User: The target is a pentapeptide repeat-containing protein from Methylophaga.

Target sequence: MKSMVIITALSLCSTAAFAYDKIYLKRLLEQNQCHHCDLSEAPLENHDLQGADMSEANLKGIILTNANVKGAWFTHSRMHGAQLEGANLSNSLMDYTQLIDANLKNATLDGAHLIFSDMSGADLTGASMIGVHDRGIKFCNTTMPDGTVNNDGC

Starting minibinder sequence: DMRREELIEQIRAAAYVLQTYITKYNAYSNDISDYMKDLYKYLDALEAGEDVDEEKVEKVVEEVFEKYGKDQ

Advisor: All structures and binding effects discussed here are computed predictions, not experimental measurements.

User: In the first trial, what do Ala15Leu and Gln19Met do in the binder's first helix?

Advisor: The calculation has no real preference, so the starting design remains the reference. Position 15 only grazes target Glu56 either way. Met19 keeps glutamine's packing against target Trp73 and Leu93 and adds Ser55 and Thr75, but gives up the hydrogen bond to Thr75. Binder Tyr40 also loses its hydrogen bond to target Glu56, so gains and losses may cancel.

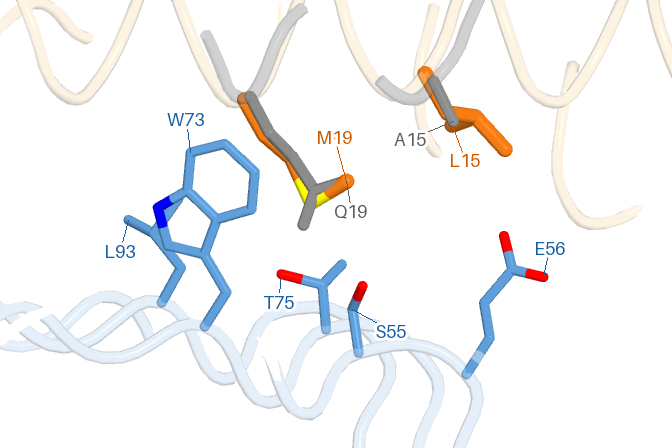
Gln19Met and Ala15Leu, with old side chains gray, new ones orange, and target Ser55, Glu56, Trp73, Thr75 and Leu93 blue. The close-ups each come from a single predicted structure, whose polar contacts are dashed; the text follows the consensus of the predictions, so the two can differ.

User: What about Gln19Phe with Tyr28Asn?

Advisor: This pair is strongly disfavored, and the binder cannot be placed reliably. A rigid phenyl ring may fit poorly beside target Trp73, or the binder's loop may miss Tyr28's packing against target His113, Ile115 and His133.

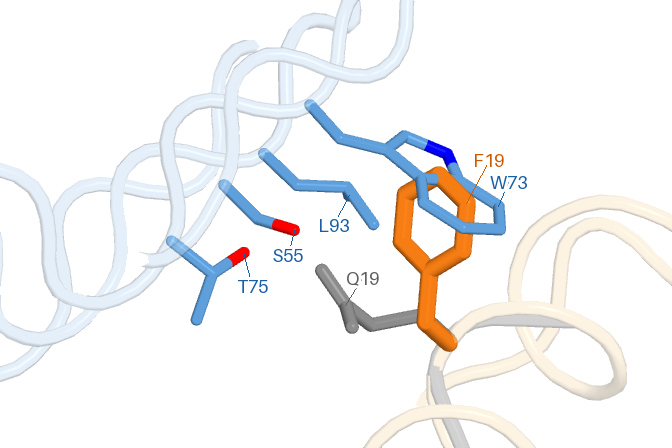
Gln19Phe laid onto the reference pose, with target Ser55, Trp73, Thr75 and Leu93.

User: How do Ala15Glu and Thr20Leu fare?

Advisor: The calculation disfavors them and finds no dependable binding arrangement. The original residues only brush target Glu56 and Trp73, respectively. Repulsion between the new glutamate and Glu56 is one possible cause.

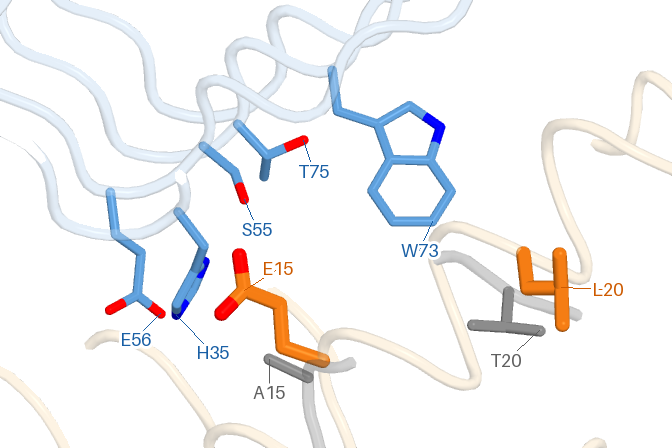
Ala15Glu and Thr20Leu, with target Glu56, Trp73 and neighbors.

User: And Gln19Asn with Lys37Glu?

Advisor: They are neither favored nor disfavored, and the reference stays. Asn19, a shorter amide, preserves glutamine's contacts, while Glu37 in the second helix lies against target Phe116 as lysine does, suggesting that this contact needs no positive charge. Binder Leu43 gains packing with target His76, and binder Tyr40 loses its hydrogen bond to target Glu56.

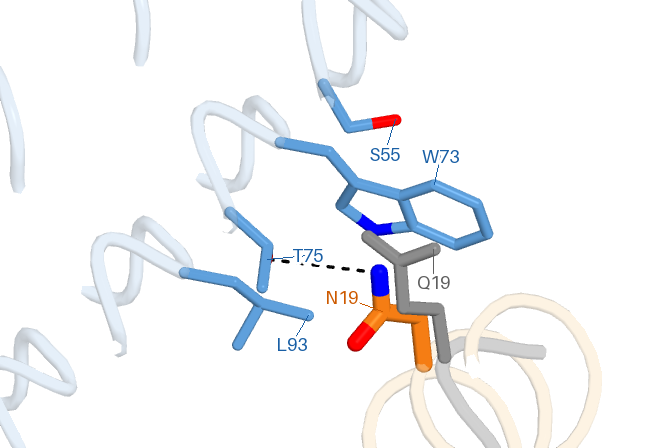
Gln19Asn, with target Ser55, Trp73, Thr75 and Leu93.

User: What happens with Ser33Trp and Tyr40Asn in the second helix?

Advisor: They are heavily disfavored, leaving the pose uncertain. In the reference, Ser33 hydrogen-bonds to target Arg135, and Tyr40 spreads across target Glu56, Thr75, His76 and Tyr96. Losing that broad ring, crowding position 33, or both could be responsible.

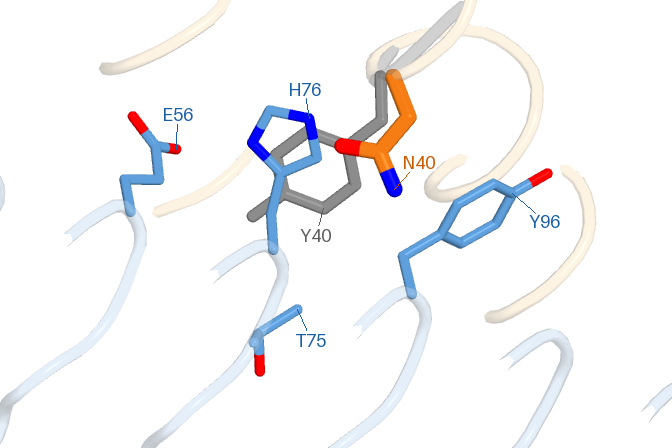
Tyr40Asn overlaid on the reference pose, with target Glu56, Thr75, His76 and Tyr96.

User: What about Arg12Lys with Tyr40Ser?

Advisor: These are also strongly disfavored, with no trustworthy placement. Arg12, in the first helix, hydrogen-bonds to target His36 and forms a salt bridge with target Glu56; lysine keeps the charge but changes the geometry. A second setback with a small residue at 40 suggests that the ring matters, though neither trial isolates it.

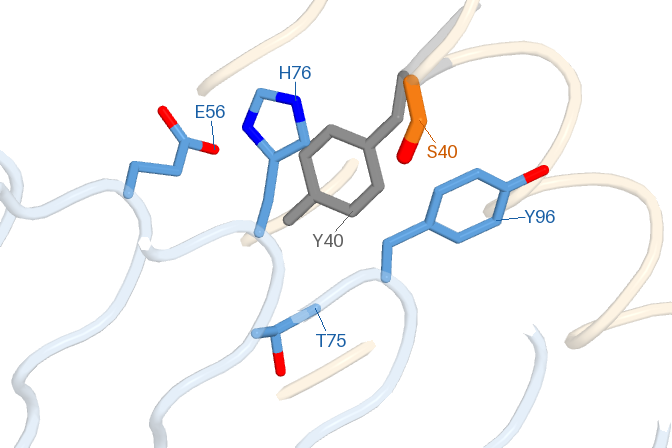
Tyr40Ser overlaid on the reference pose, with target Glu56, Thr75, His76 and Tyr96.

User: How does Gln19Met do alongside Ser33Asp?

Advisor: The calculation favors this pair, which becomes the reference. Met19 again trades a hydrogen bond for wider packing, over target Ser55, Trp73, Thr75 and Leu93. Asp33 exchanges serine's hydrogen bond to target Arg135 for contact with target Ile115, which binder Tyr28 releases. Since Met19 brings no gain in the first trial, Asp33 may be the contributor, perhaps because an acid suits the surroundings of Arg135, but it is not tested alone.

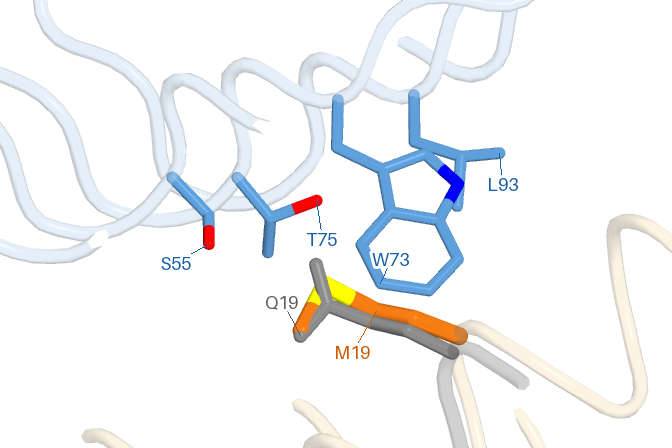
Gln19Met, with target Ser55, Trp73, Thr75 and Leu93.

User: What do Arg12His and Asn30Glu do?

Advisor: They are disfavored. His12 still touches target Glu56 but lacks arginine's salt bridge, a plausible cost of a shorter, mostly neutral side chain. Binder position 30 has only marginal contact with target Arg135 before and after.

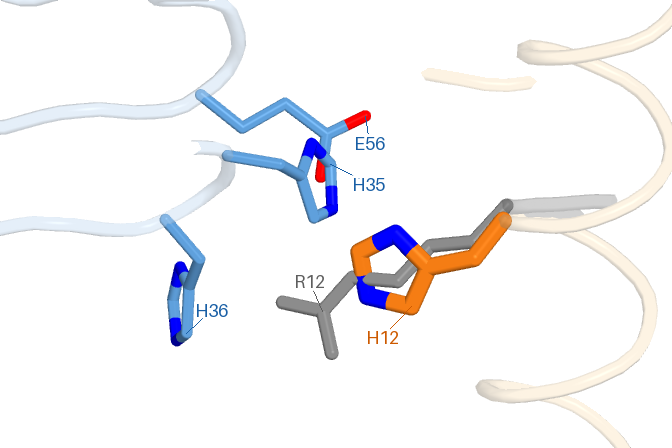
Arg12His, with target His35, His36 and Glu56.

User: And Asn30Glu with Asp34Glu?

Advisor: This combination is disfavored too. Glu34 retains the salt bridge to target Arg135, Glu30 stays peripheral, and binder Lys37 gains packing with target Tyr96. The contacts do not explain the result.

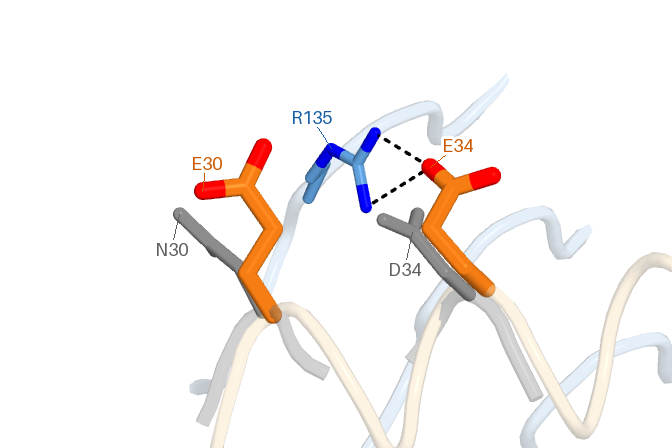
Asp34Glu and Asn30Glu, with target Arg135.

User: What does Met36Thr do alone?

Advisor: It is favored by the calculation and carried forward. Met36, in the second helix, skims target Thr75 and Asp95, whereas threonine skims only Asp95. No added contact accounts for the gain, although a smaller, polar residue may sit more comfortably beside that acid.

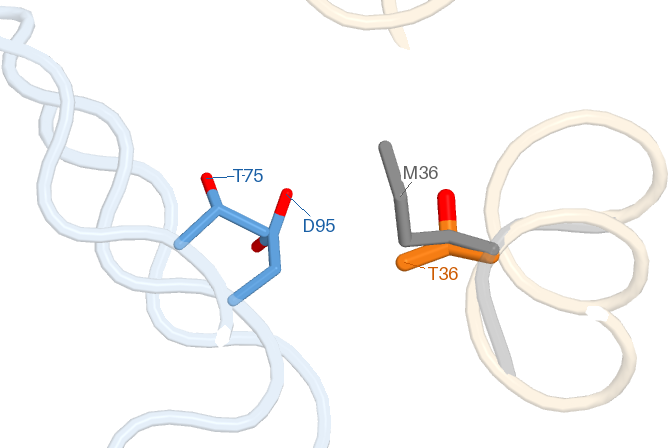
Met36Thr, with target Thr75 and Asp95.

User: How about Asp33Met and Asp44Phe?

Advisor: The calculation disfavors them by a wide margin, and no reliable complex emerges. In the current reference, Asp33 packs against target Ile115 and forms a salt bridge with target Arg135, while Asp44 hydrogen-bonds to target His76. Hydrophobic replacements cannot reproduce those polar interactions, which may explain the drop.

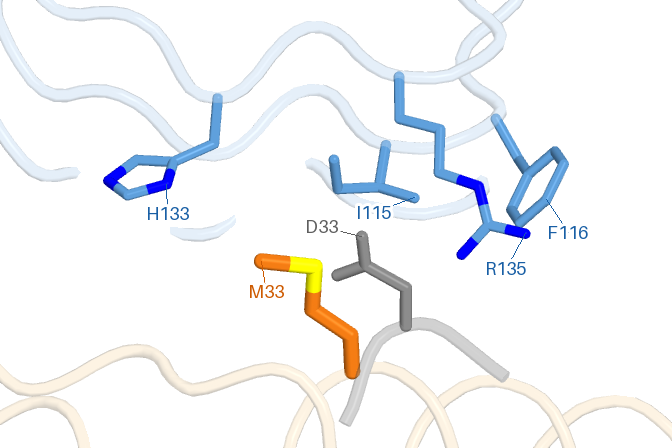
Asp33Met, with target Ile115, Phe116, His133 and Arg135.

User: What comes of Thr20Val with Thr23Lys?

Advisor: The pair is disfavored. Both new residues pack against target Trp73, and Lys23 reaches target Leu93 and hydrogen-bonds to the backbone of target Gly71 and Asn91. Binder Tyr40 also regains its bond to target Glu56. However, Thr23's hydrogen bond to Trp73 disappears, binder Met19 and Ile22 leave Leu93, and binder Arg12 loses packing with Glu56. The new contacts may be displacing more useful ones.

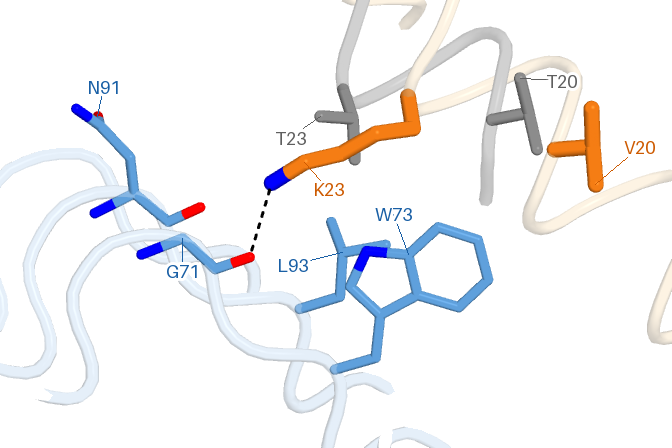
Thr23Lys and Thr20Val, with target Gly71, Trp73, Asn91 and Leu93.

User: And Lys37Met with Lys41Arg?

Advisor: Together they are favored, and both enter the reference. Position 37 still rests against target Phe116, and position 41 hardly reaches target Tyr96, so the contacts offer no clear reason. Uncharged methionine may suit the aromatic surface better, but the two effects cannot be separated.

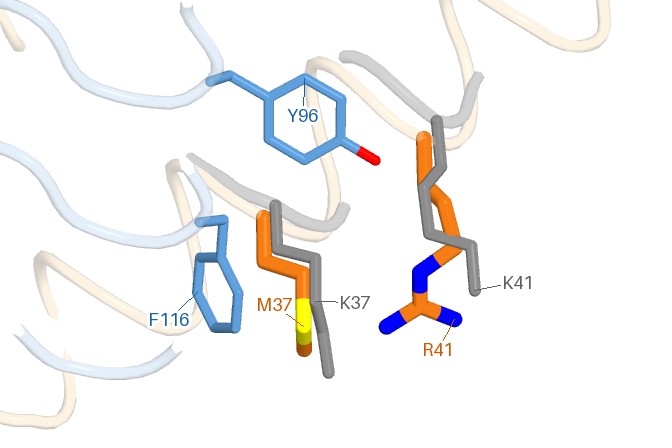
Lys37Met and Lys41Arg, with target Tyr96 and Phe116.

User: What does Arg12Leu do?

Advisor: It is strongly disfavored, and the binder's position becomes uncertain. Leucine can make neither arginine's hydrogen bond to target His36 nor its salt bridge with target Glu56, which may matter in this sequence.

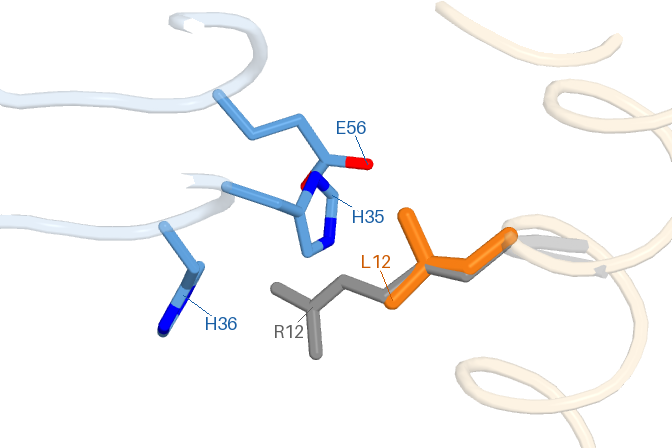
Arg12Leu laid onto the reference pose, with target His35, His36 and Glu56.

User: What about Arg12Leu together with Tyr28Gly?

Advisor: This pair is favored and becomes the reference. Leu12 only brushes target Glu56 and His76, and Gly28 gives up tyrosine's packing against target His133. Binder Asp33 leaves target Arg135 to pack against and hydrogen-bond with His133. Binder Ile22 gains target His113, while binder Met19 loses target Ser55.

Only Tyr28Gly distinguishes this from the previous trial, so the cost of losing Arg12 depends on context. A smaller, more flexible loop residue may let the binder settle differently, though glycine is not tested with Arg12 present.

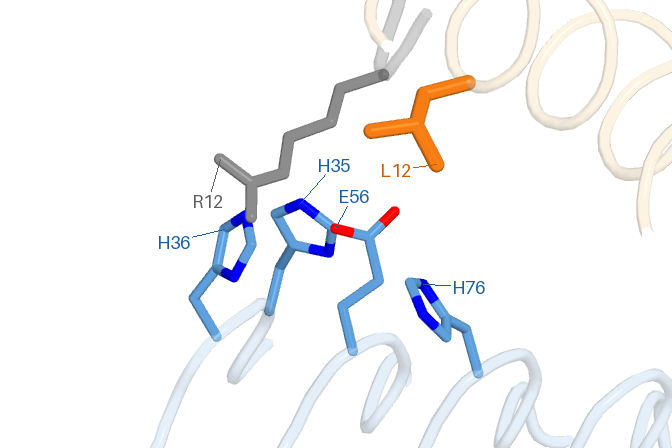
Arg12Leu, with target His35, His36, Glu56 and His76.

User: How do Tyr40Phe and Glu47His fare?

Advisor: The calculation strongly disfavors them. Phe40 keeps target Thr75 and Tyr96 but exchanges Asp95 for His76. His47 makes no stable contact, whereas Glu47 hydrogen-bonds to target His76 and Tyr96. Binder Asp33 returns from target His133 to Arg135, and binder Met37 loses target Ile115. The missing glutamate bonds are a plausible cause, but tyrosine's hydroxyl may matter too.

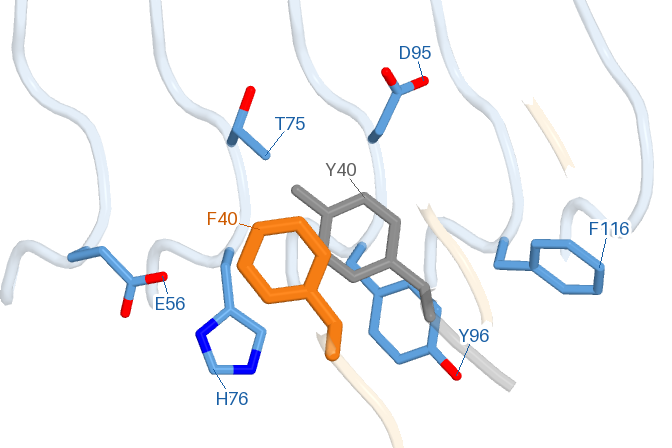
Tyr40Phe, with target Thr75, His76, Asp95, Tyr96 and neighbors.

User: Which design is best overall?

Advisor: It is the reference carrying Arg12Leu, Gln19Met, Tyr28Gly, Ser33Asp, Met36Thr, Lys37Met and Lys41Arg. The calculation strongly favors it over the start and predicts its interface with confidence.

Final sequence: DMRREELIEQILAAAYVLMTYITKYNAGSNDIDDYTMDLYRYLDALEAGEDVDEEKVEKVVEEVFEKYGKDQ

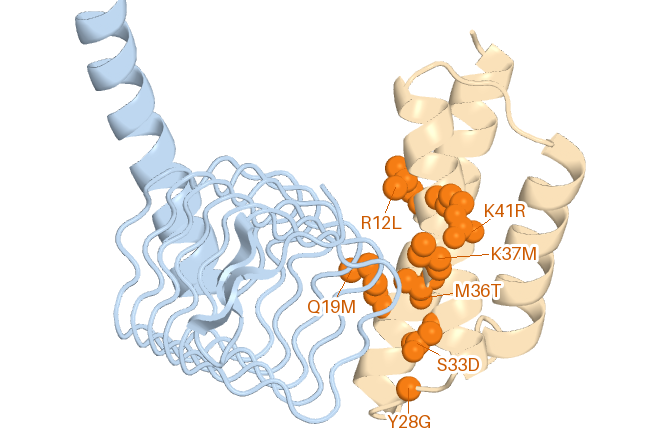
The final complex, with the target pale blue, the binder pale orange, and side chains that differ from the start as orange spheres.

User: What does this target want from a binder?

Advisor: The predictions favor a first helix that covers target Trp73, Leu93 and His113 with aromatic or hydrophobic side chains, here Tyr16, Met19 and Ile22, plus a small hydrogen-bonding partner for Trp73, Thr23.

On the second helix, they favor acids flanking a packed center. Binder Asp33 and Asp34 engage target His133 and Arg135, while binder Asp44 and Glu47 bond to target Tyr96, with Glu47 also reaching target His76. Between them, the binder's compact Thr36, hydrophobic Met37 and aromatic Tyr40 cover target Thr75, Asp95, Tyr96, Ile115 and Phe116.

The predictions argue against small residues at binder position 40, hydrophobic replacements at 33 and 44, lysine at 23, glutamate at 15 or 30, and histidine at 47, although all these warnings come from paired substitutions. At position 12, they favor arginine while Tyr28 is present, and leucine only alongside Gly28.